The target is a DUF4258 domain-containing protein from Thermococcus.

Target sequence: MDFTKFVAMLRSKSISDVTVTPHCGYRLQVRGIPKGLVKELLYNPQGLRGVIQQAPEGRFKLYYAYTEDKDLIIIVDARHVKSKLKLTVVTVFPQPSKRRTKVKEYGGEE

Starting minibinder sequence: MKIFVFIARDSRGRVRQYVVILPDDGFFLFPRAKSLREARRIARKLRRMFGGRIFTRNVPNEAVKEQ

Structure prediction before any mutation:
Amino acid sequence: MDFTKFVAMLRSKSISDVTVTPHCGYRLQVRGIPKGLVKELLYNPQGLRGVIQQAPEGRFKLYYAYTEDKDLIIIVDARHVKSKLKLTVVTVFPQPSKRRTKVKEYGGEE
Amino acid sequence: MKIFVFIARDSRGRVRQYVVILPDDGFFLFPRAKSLREARRIARKLRRMFGGRIFTRNVPNEAVKEQ
């Protein structure tokens, strides 16, 4: 799946379906992360902070604002079906947001 | 809007990756490219979608290293 097309479709809210695997759902429960929050973040791109393509077949690592000092990382498999995205959530975990801010230091601010 | 093509080098000066970034309100980390040509192609697609200018910068790989 094309990276720039995926990003455009995600930001335009062109998602028809979000499925969380049973394995991932169990881990969300253990970690105290609401499954509803994960789905809400995917359907609402306002909190999206970053996208990395992990595999050409449509695996994407998504960075969402979560707490003051943490991102929520959501890894999805994406399929393009009938002009919409179908997403399968395979992994979710919190990560210190400090890890992605290093990039801004080299972004050419003057 | 600024679109950056980062040439990420290790401490020995070797190119480890190329990264395309849009540092605005919706800050994004885009996939690593295997070549400068590929990175510039991605940057041009993003410029068509969002407008702006493309800048190329050398950076330490640690600044763009996925963890």
């Amino acid at each position: 799946m094309d990276f720039t097309k995926f990003v455009a479709m995600l930001r335009s809210k062109s998602i028809s379906d979000v499925t969380v695997t049973p394995h991932c759902g169990y881990r969300l429960q253990v970690r105290g992360i609401p499954k509803g929050l994960v789905k809400e973040l995917l359907y609402n791109p306002q909190g999206l902070r970053g996208v990395i393509q992990q595999a050409p077949e449509g695996r994407f690592k998504l960075y969402y604002a979560y707490t003051e000092d943490k991102d929520l990382i959501i890894i999805v498999d994406a399929r393009h079906v009938k002009s919409k995205l179908k997403l399968t959530v395979v992994t979710v975990f919190p990560q210190p947001s400090k890890r992605r801010t290093k990039v801004k230091e080299y972004g050419g601010e003057e | 809007m600024k679109i950056f093509v980062f040439i990420a080098r290790d401490s020995r000066g070797r190119v480890r990756q190329y990264v395309v970034i849009l540092p605005d309100d919706g800050f994004f980390l885009f996939p690593r490219a295997k070549s400068l040509r590929e990175a510039r192609r991605i940057a041009r697609k993003l410029r068509r979608m969002f407008g702006g200018r493309i800048f190329t910068r050398n950076v330490p790989n640690e600044a763009v290293k996925e963890q």

All structures and binding outcomes described here are computed predictions, not measurements.

## Design 1: E66Y

Problem: Binder loop residue E66 rests against target I52 and forms a salt bridge with target K61. What happens with E66Y?

Solution: The substitution is predicted to be tolerated. Tyrosine keeps the I52 contact without the salt bridge, suggesting that the charge pair is dispensable. The starting sequence remains the working design.

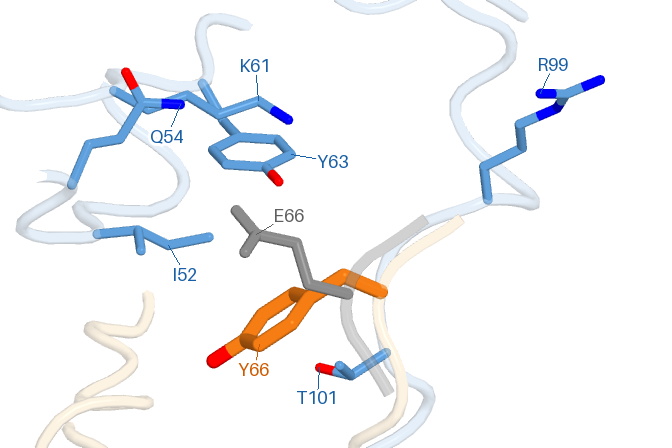
E66Y is shown with the old side chain gray, the new one orange, and target I52, Q54, K61, Y63, R99 and T101 blue. These views use one predicted model apiece and draw its polar contacts as dashes; the text follows the consensus of the predictions, so the two can differ.

## Design 2: F50M

Problem: F50, in the binder's helix, lies against target R11. How does F50M fare?

Solution: It is predicted to be harmless, but is not carried forward. Methionine only grazes R11, which gains a salt bridge with binder D25, perhaps in compensation.

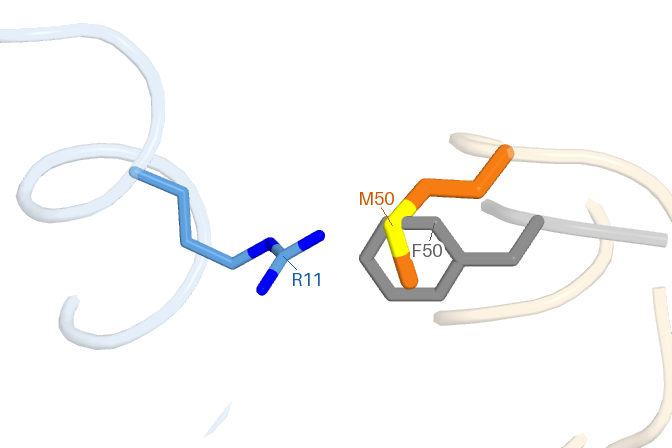
F50M is shown beside target R11.

## Design 3: F4Y/F30R

Problem: F4, in binder strand 1, touches target G107, while F30 in strand 3 shares a backbone hydrogen bond with target V51. What does F4Y/F30R do?

Solution: The pair is predicted to be advantageous and enters the working design. Y4 keeps its contact and hydrogen-bonds to the backbone of target G108. R30 pairs its backbone with target V51 and Q53 and leans on I52. Nearby, binder F27 gains contact with target R49, and binder F28 gains a backbone bond to V51 and contact with I52. Fuller strand pairing may explain the gain, though neither substitution can be credited alone.

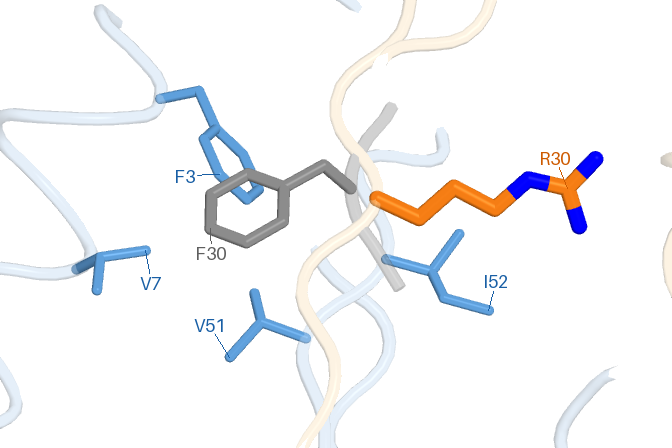
F30R is shown with target F3, V7, V51 and I52.

## Design 4: K45T/A63S

Problem: Binder helix residue K45 forms a salt bridge with target D2 and touches target T4. Binder loop residue A63 meets target Y106. What follows from K45T/A63S?

Solution: This design is predicted to be tolerated, and the working design stands. T45 keeps only T4, S63 just brushes Y106, and binder V59 and P60 lose Y106 too. The lost contacts seem to contribute little.

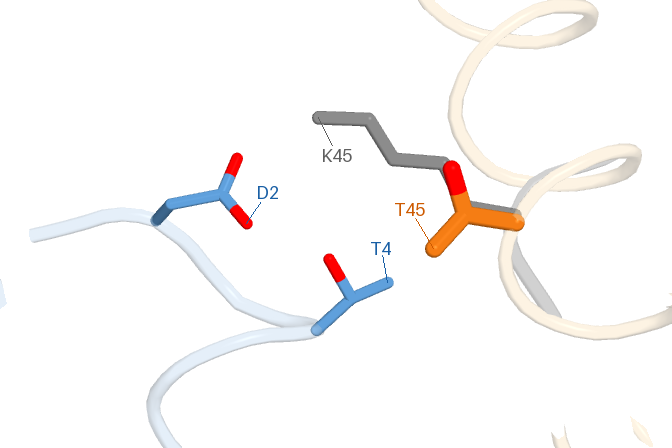
K45T is shown with target D2 and T4.

## Design 5: K2H/K45L

Problem: K2, in binder strand 1, touches target E109, and binder K45 engages target D2 and T4. How does K2H/K45L compare?

Solution: Together they are predicted to be harmful and are dropped. No reliable bound arrangement emerges, so contacts cannot explain why. Design 4 lost the D2 salt bridge without penalty, making that loss alone an unlikely cause.

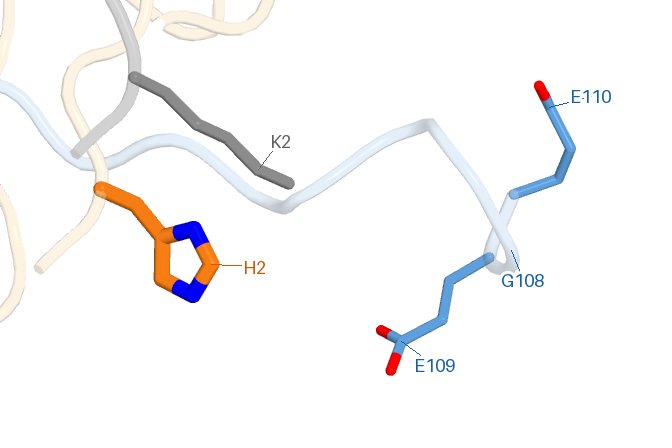
K2H is shown with target G108, E109 and E110.

## Design 6: F27D

Problem: F27, in binder strand 3, sits against target L48 and R49. What is the effect of F27D?

Solution: Aspartate is predicted to be severely damaging, so F27 stays. The binder can no longer be placed with confidence. A small charged group probably cannot replace the ring's broad nonpolar surface, even with an arginine nearby.

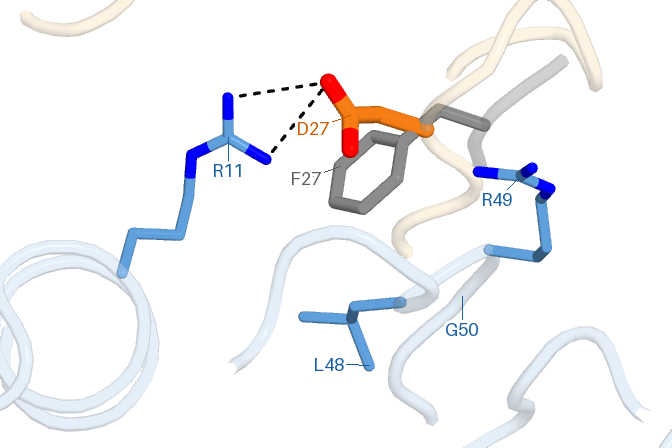
F27D is shown with target R11, L48, R49 and G50.

## Design 7: D25L

Problem: Binder loop residue D25 has no consistent target contact. Does D25L change anything?

Solution: Leucine is predicted to be harmless and is not kept. It finds no steady partner either, which may explain the neutral result, although binder L29 loses contact with target V7.

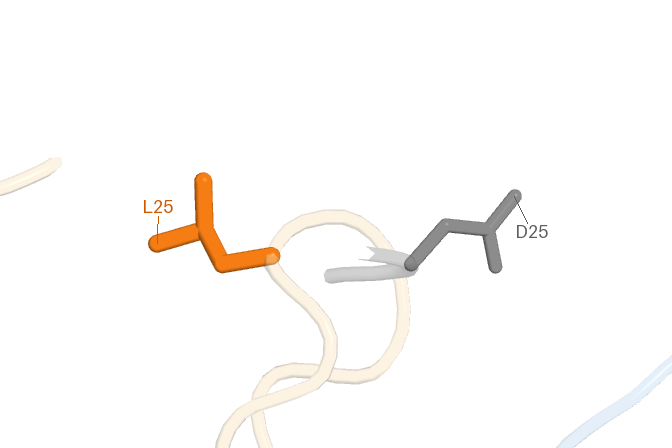
D25L is shown with the old binder overlaid on the new pose and no target residue near enough to draw.

## Design 8: L46Y

Problem: L46, in the binder's helix, rests on target T4. What does L46Y bring?

Solution: The change is predicted to be very harmful and is discarded. The modelled complex becomes uncertain, possibly because a larger ring with a polar tip does not fit where leucine meets the target helix.

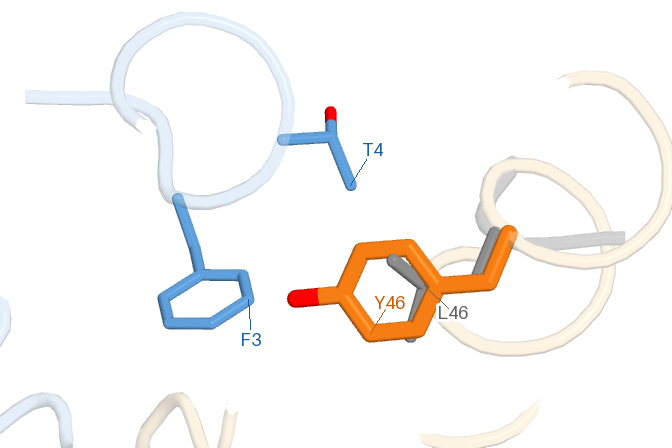
L46Y is overlaid on the earlier design's pose, with target F3 and T4.

## Design 9: P31V

Problem: P31, in binder strand 3, touches target F3. How does P31V turn out?

Solution: Predicted to be highly advantageous, it joins the working design. Valine keeps F3 and also reaches target Q53. Its branched side chain suits a strand, and it supplies the backbone NH that proline lacks, so it may steady the pairing strand.

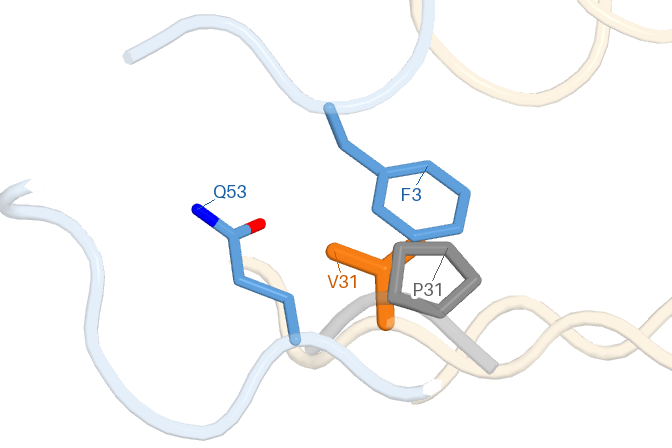
P31V is shown with target F3 and Q53.

## Design 10: A63Q

Problem: Binder loop residue A63 contacts target Y106. What comes of lengthening it with A63Q?

Solution: Glutamine is predicted to be tolerated, leaving the working design unchanged. It still meets Y106, while binder Y4 loses its packing against target E105. With serine also accepted, this position appears permissive.

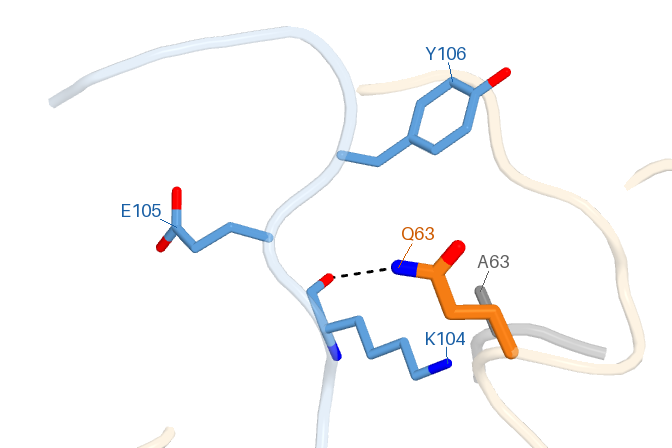
A63Q is shown with target K104, E105 and Y106.

## Design 11: V59I

Problem: V59, in binder strand 4, also touches target Y106. Does the extra carbon of V59I matter?

Solution: The substitution is predicted to be harmless and is not adopted. Isoleucine keeps Y106, while binder Y4 loses its hydrogen bond and packing with target E105, hinting that these matter little.

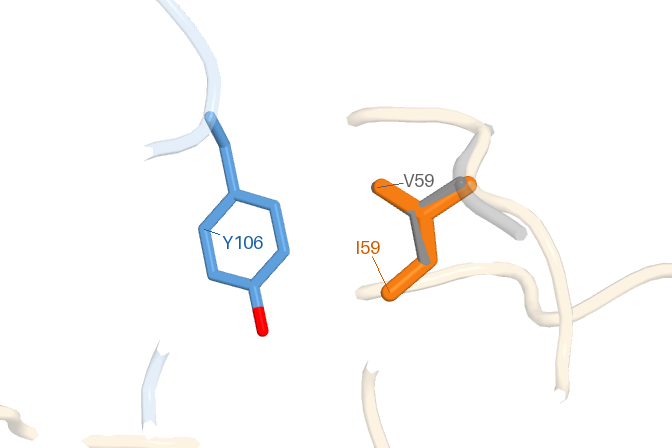
V59I is shown beside target Y106.

## Design 12: L29A/E66K

Problem: L29, in binder strand 3, nestles among target F3, V7 and V51, and binder E66 touches target I52. What happens with L29A/E66K?

Solution: This pair is predicted to be damaging and is set aside. A29 reaches only F3, and K66 has no lasting contact. Binder K45 loses its salt bridge to target D2, while binder M49 gains target T4. Lost hydrophobic packing at position 29 is a plausible cause, but the lysine may contribute.

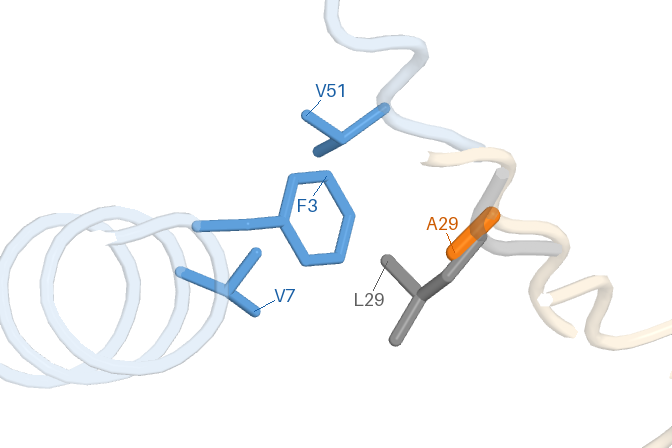
L29A is shown with target F3, V7 and V51.

## Design 13: V31W

Problem: Binder strand residue V31 lies against target F3 and Q53. How does V31W fare?

Solution: Tryptophan is predicted to be very harmful, so valine stays. It keeps both contacts and adds target D2, but binder M49 shifts from target V7 to T4, and binder Y4 loses target E105. The bulky ring may push the surrounding interface out of its preferred fit.

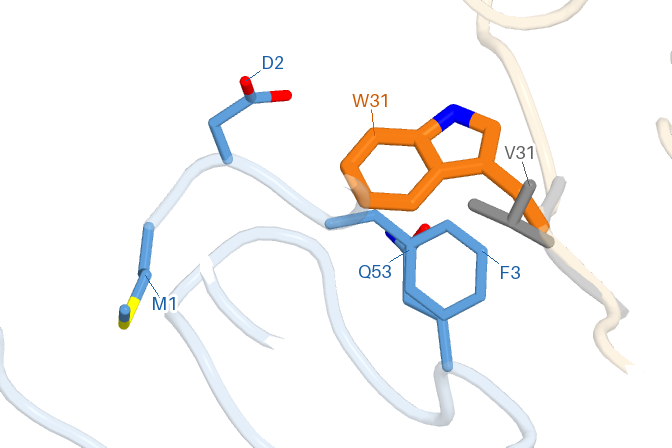
V31W is shown with target M1, D2, F3 and Q53.

## Design 14: L29V/L46Y

Problem: Binder L29 contacts target F3, V7 and V51, and binder L46 contacts target T4. What does L29V/L46Y do?

Solution: The combination is predicted to be severely damaging and is dropped. It yields no dependable bound structure. L46Y did the same alone, so this reveals little about valine at position 29.

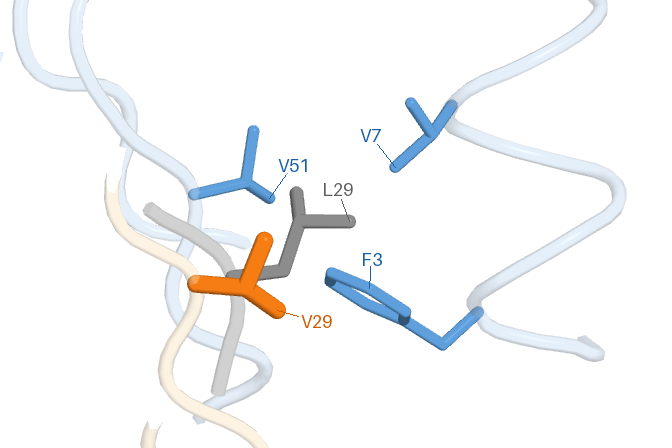
L29V is shown with target F3, V7 and V51.

## Design 15: R30P

Problem: R30, in binder strand 3, makes backbone hydrogen bonds with target V51 and Q53 and touches I52. What follows from R30P?

Solution: Proline is predicted to be highly damaging, and R30 is retained. The binder's placement becomes uncertain. Lacking a backbone NH and restricting backbone shape, proline probably breaks the strand pairing.

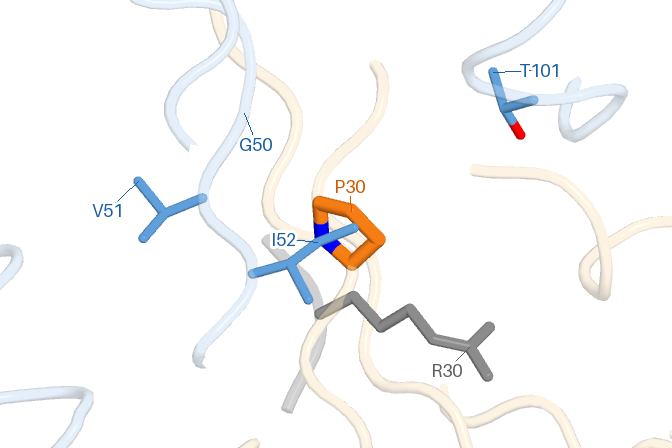
R30P is shown with target G50, V51, I52 and T101.

## Design 16: P23L

Problem: P23, in binder strand 2, has no consistent target contact. Does P23L change anything?

Solution: It is predicted to be helpful and becomes part of the working design. Leucine reaches target V103, although binder K45 loses its salt bridge to target D2 and binder V59 loses target Y106. The new hydrophobic contact, or the removal of proline from a strand, may account for the gain.

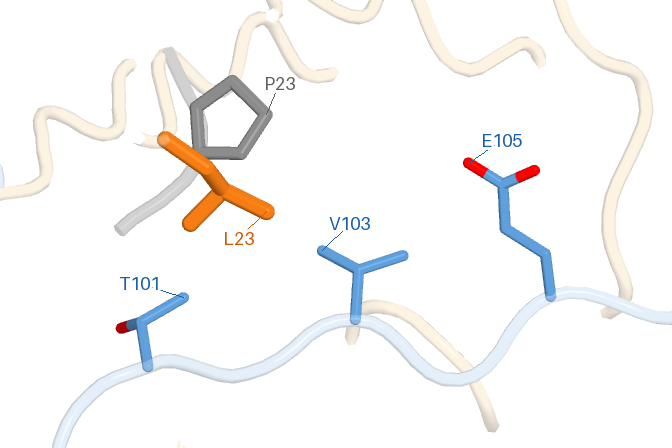
P23L is shown with target T101, V103 and E105.

## Design 17: F27L

Problem: Binder strand residue F27 now spans target L48, R49 and G50. How does F27L compare?

Solution: Leucine is predicted to be tolerated, and the working design keeps F27. L27 touches only R49. Set against the aspartate result, this suggests that nonpolar character matters more here than the ring itself.

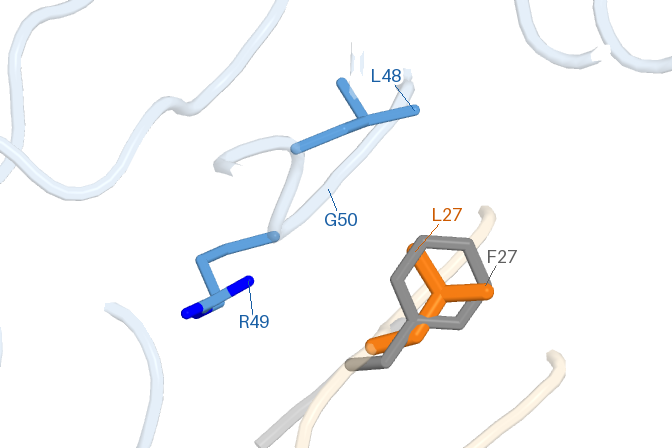
F27L is shown with target L48, R49 and G50.

## What the predictions favor

The best design carries F4Y/P23L/F30R/P31V, a set predicted to be highly advantageous relative to the start.

Final sequence: MKIYVFIARDSRGRVRQYVVILLDDGFFLRVRAKSLREARRIARKLRRMFGGRIFTRNVPNEAVKEQ

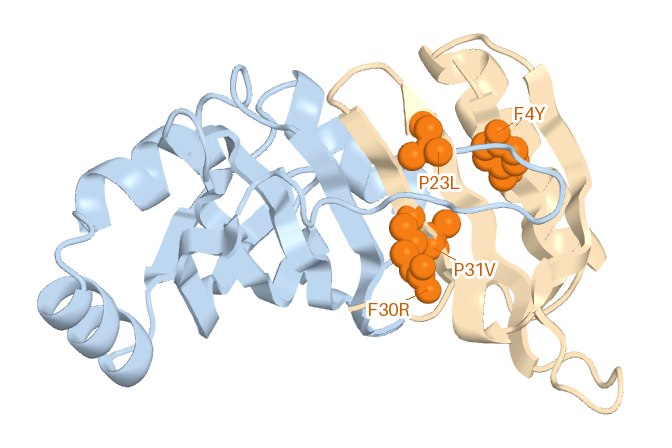
The final complex is shown with the target pale blue, the binder pale orange, and side chains that differ from the start as orange spheres.

The predictions favor a binder whose strand 3 pairs with target R49, V51 and Q53 through the backbones of binder positions 28 and 30. Along that binder strand, they favor phenylalanine or leucine at 27 and a compact valine at 31. Leucine at 29 probably helps by covering target F3, V7 and V51. Binder F28 packs broadly but was never varied, and R30 is supported only together with Y4.

Around the strand, binder L23 adds a nonpolar contact with target V103, while binder L46, M49 and F50 cover the target helix at T4, V7, A8 and R11. Methionine also serves at binder position 50. Salt bridges to target D2 and K61, and contacts with target Y106, appear optional.

In the binder, the predictions argue against aspartate at 27, proline at 23, 30 or 31, tryptophan at 31 and tyrosine at 46, and, less certainly, against shrinking L29 to alanine.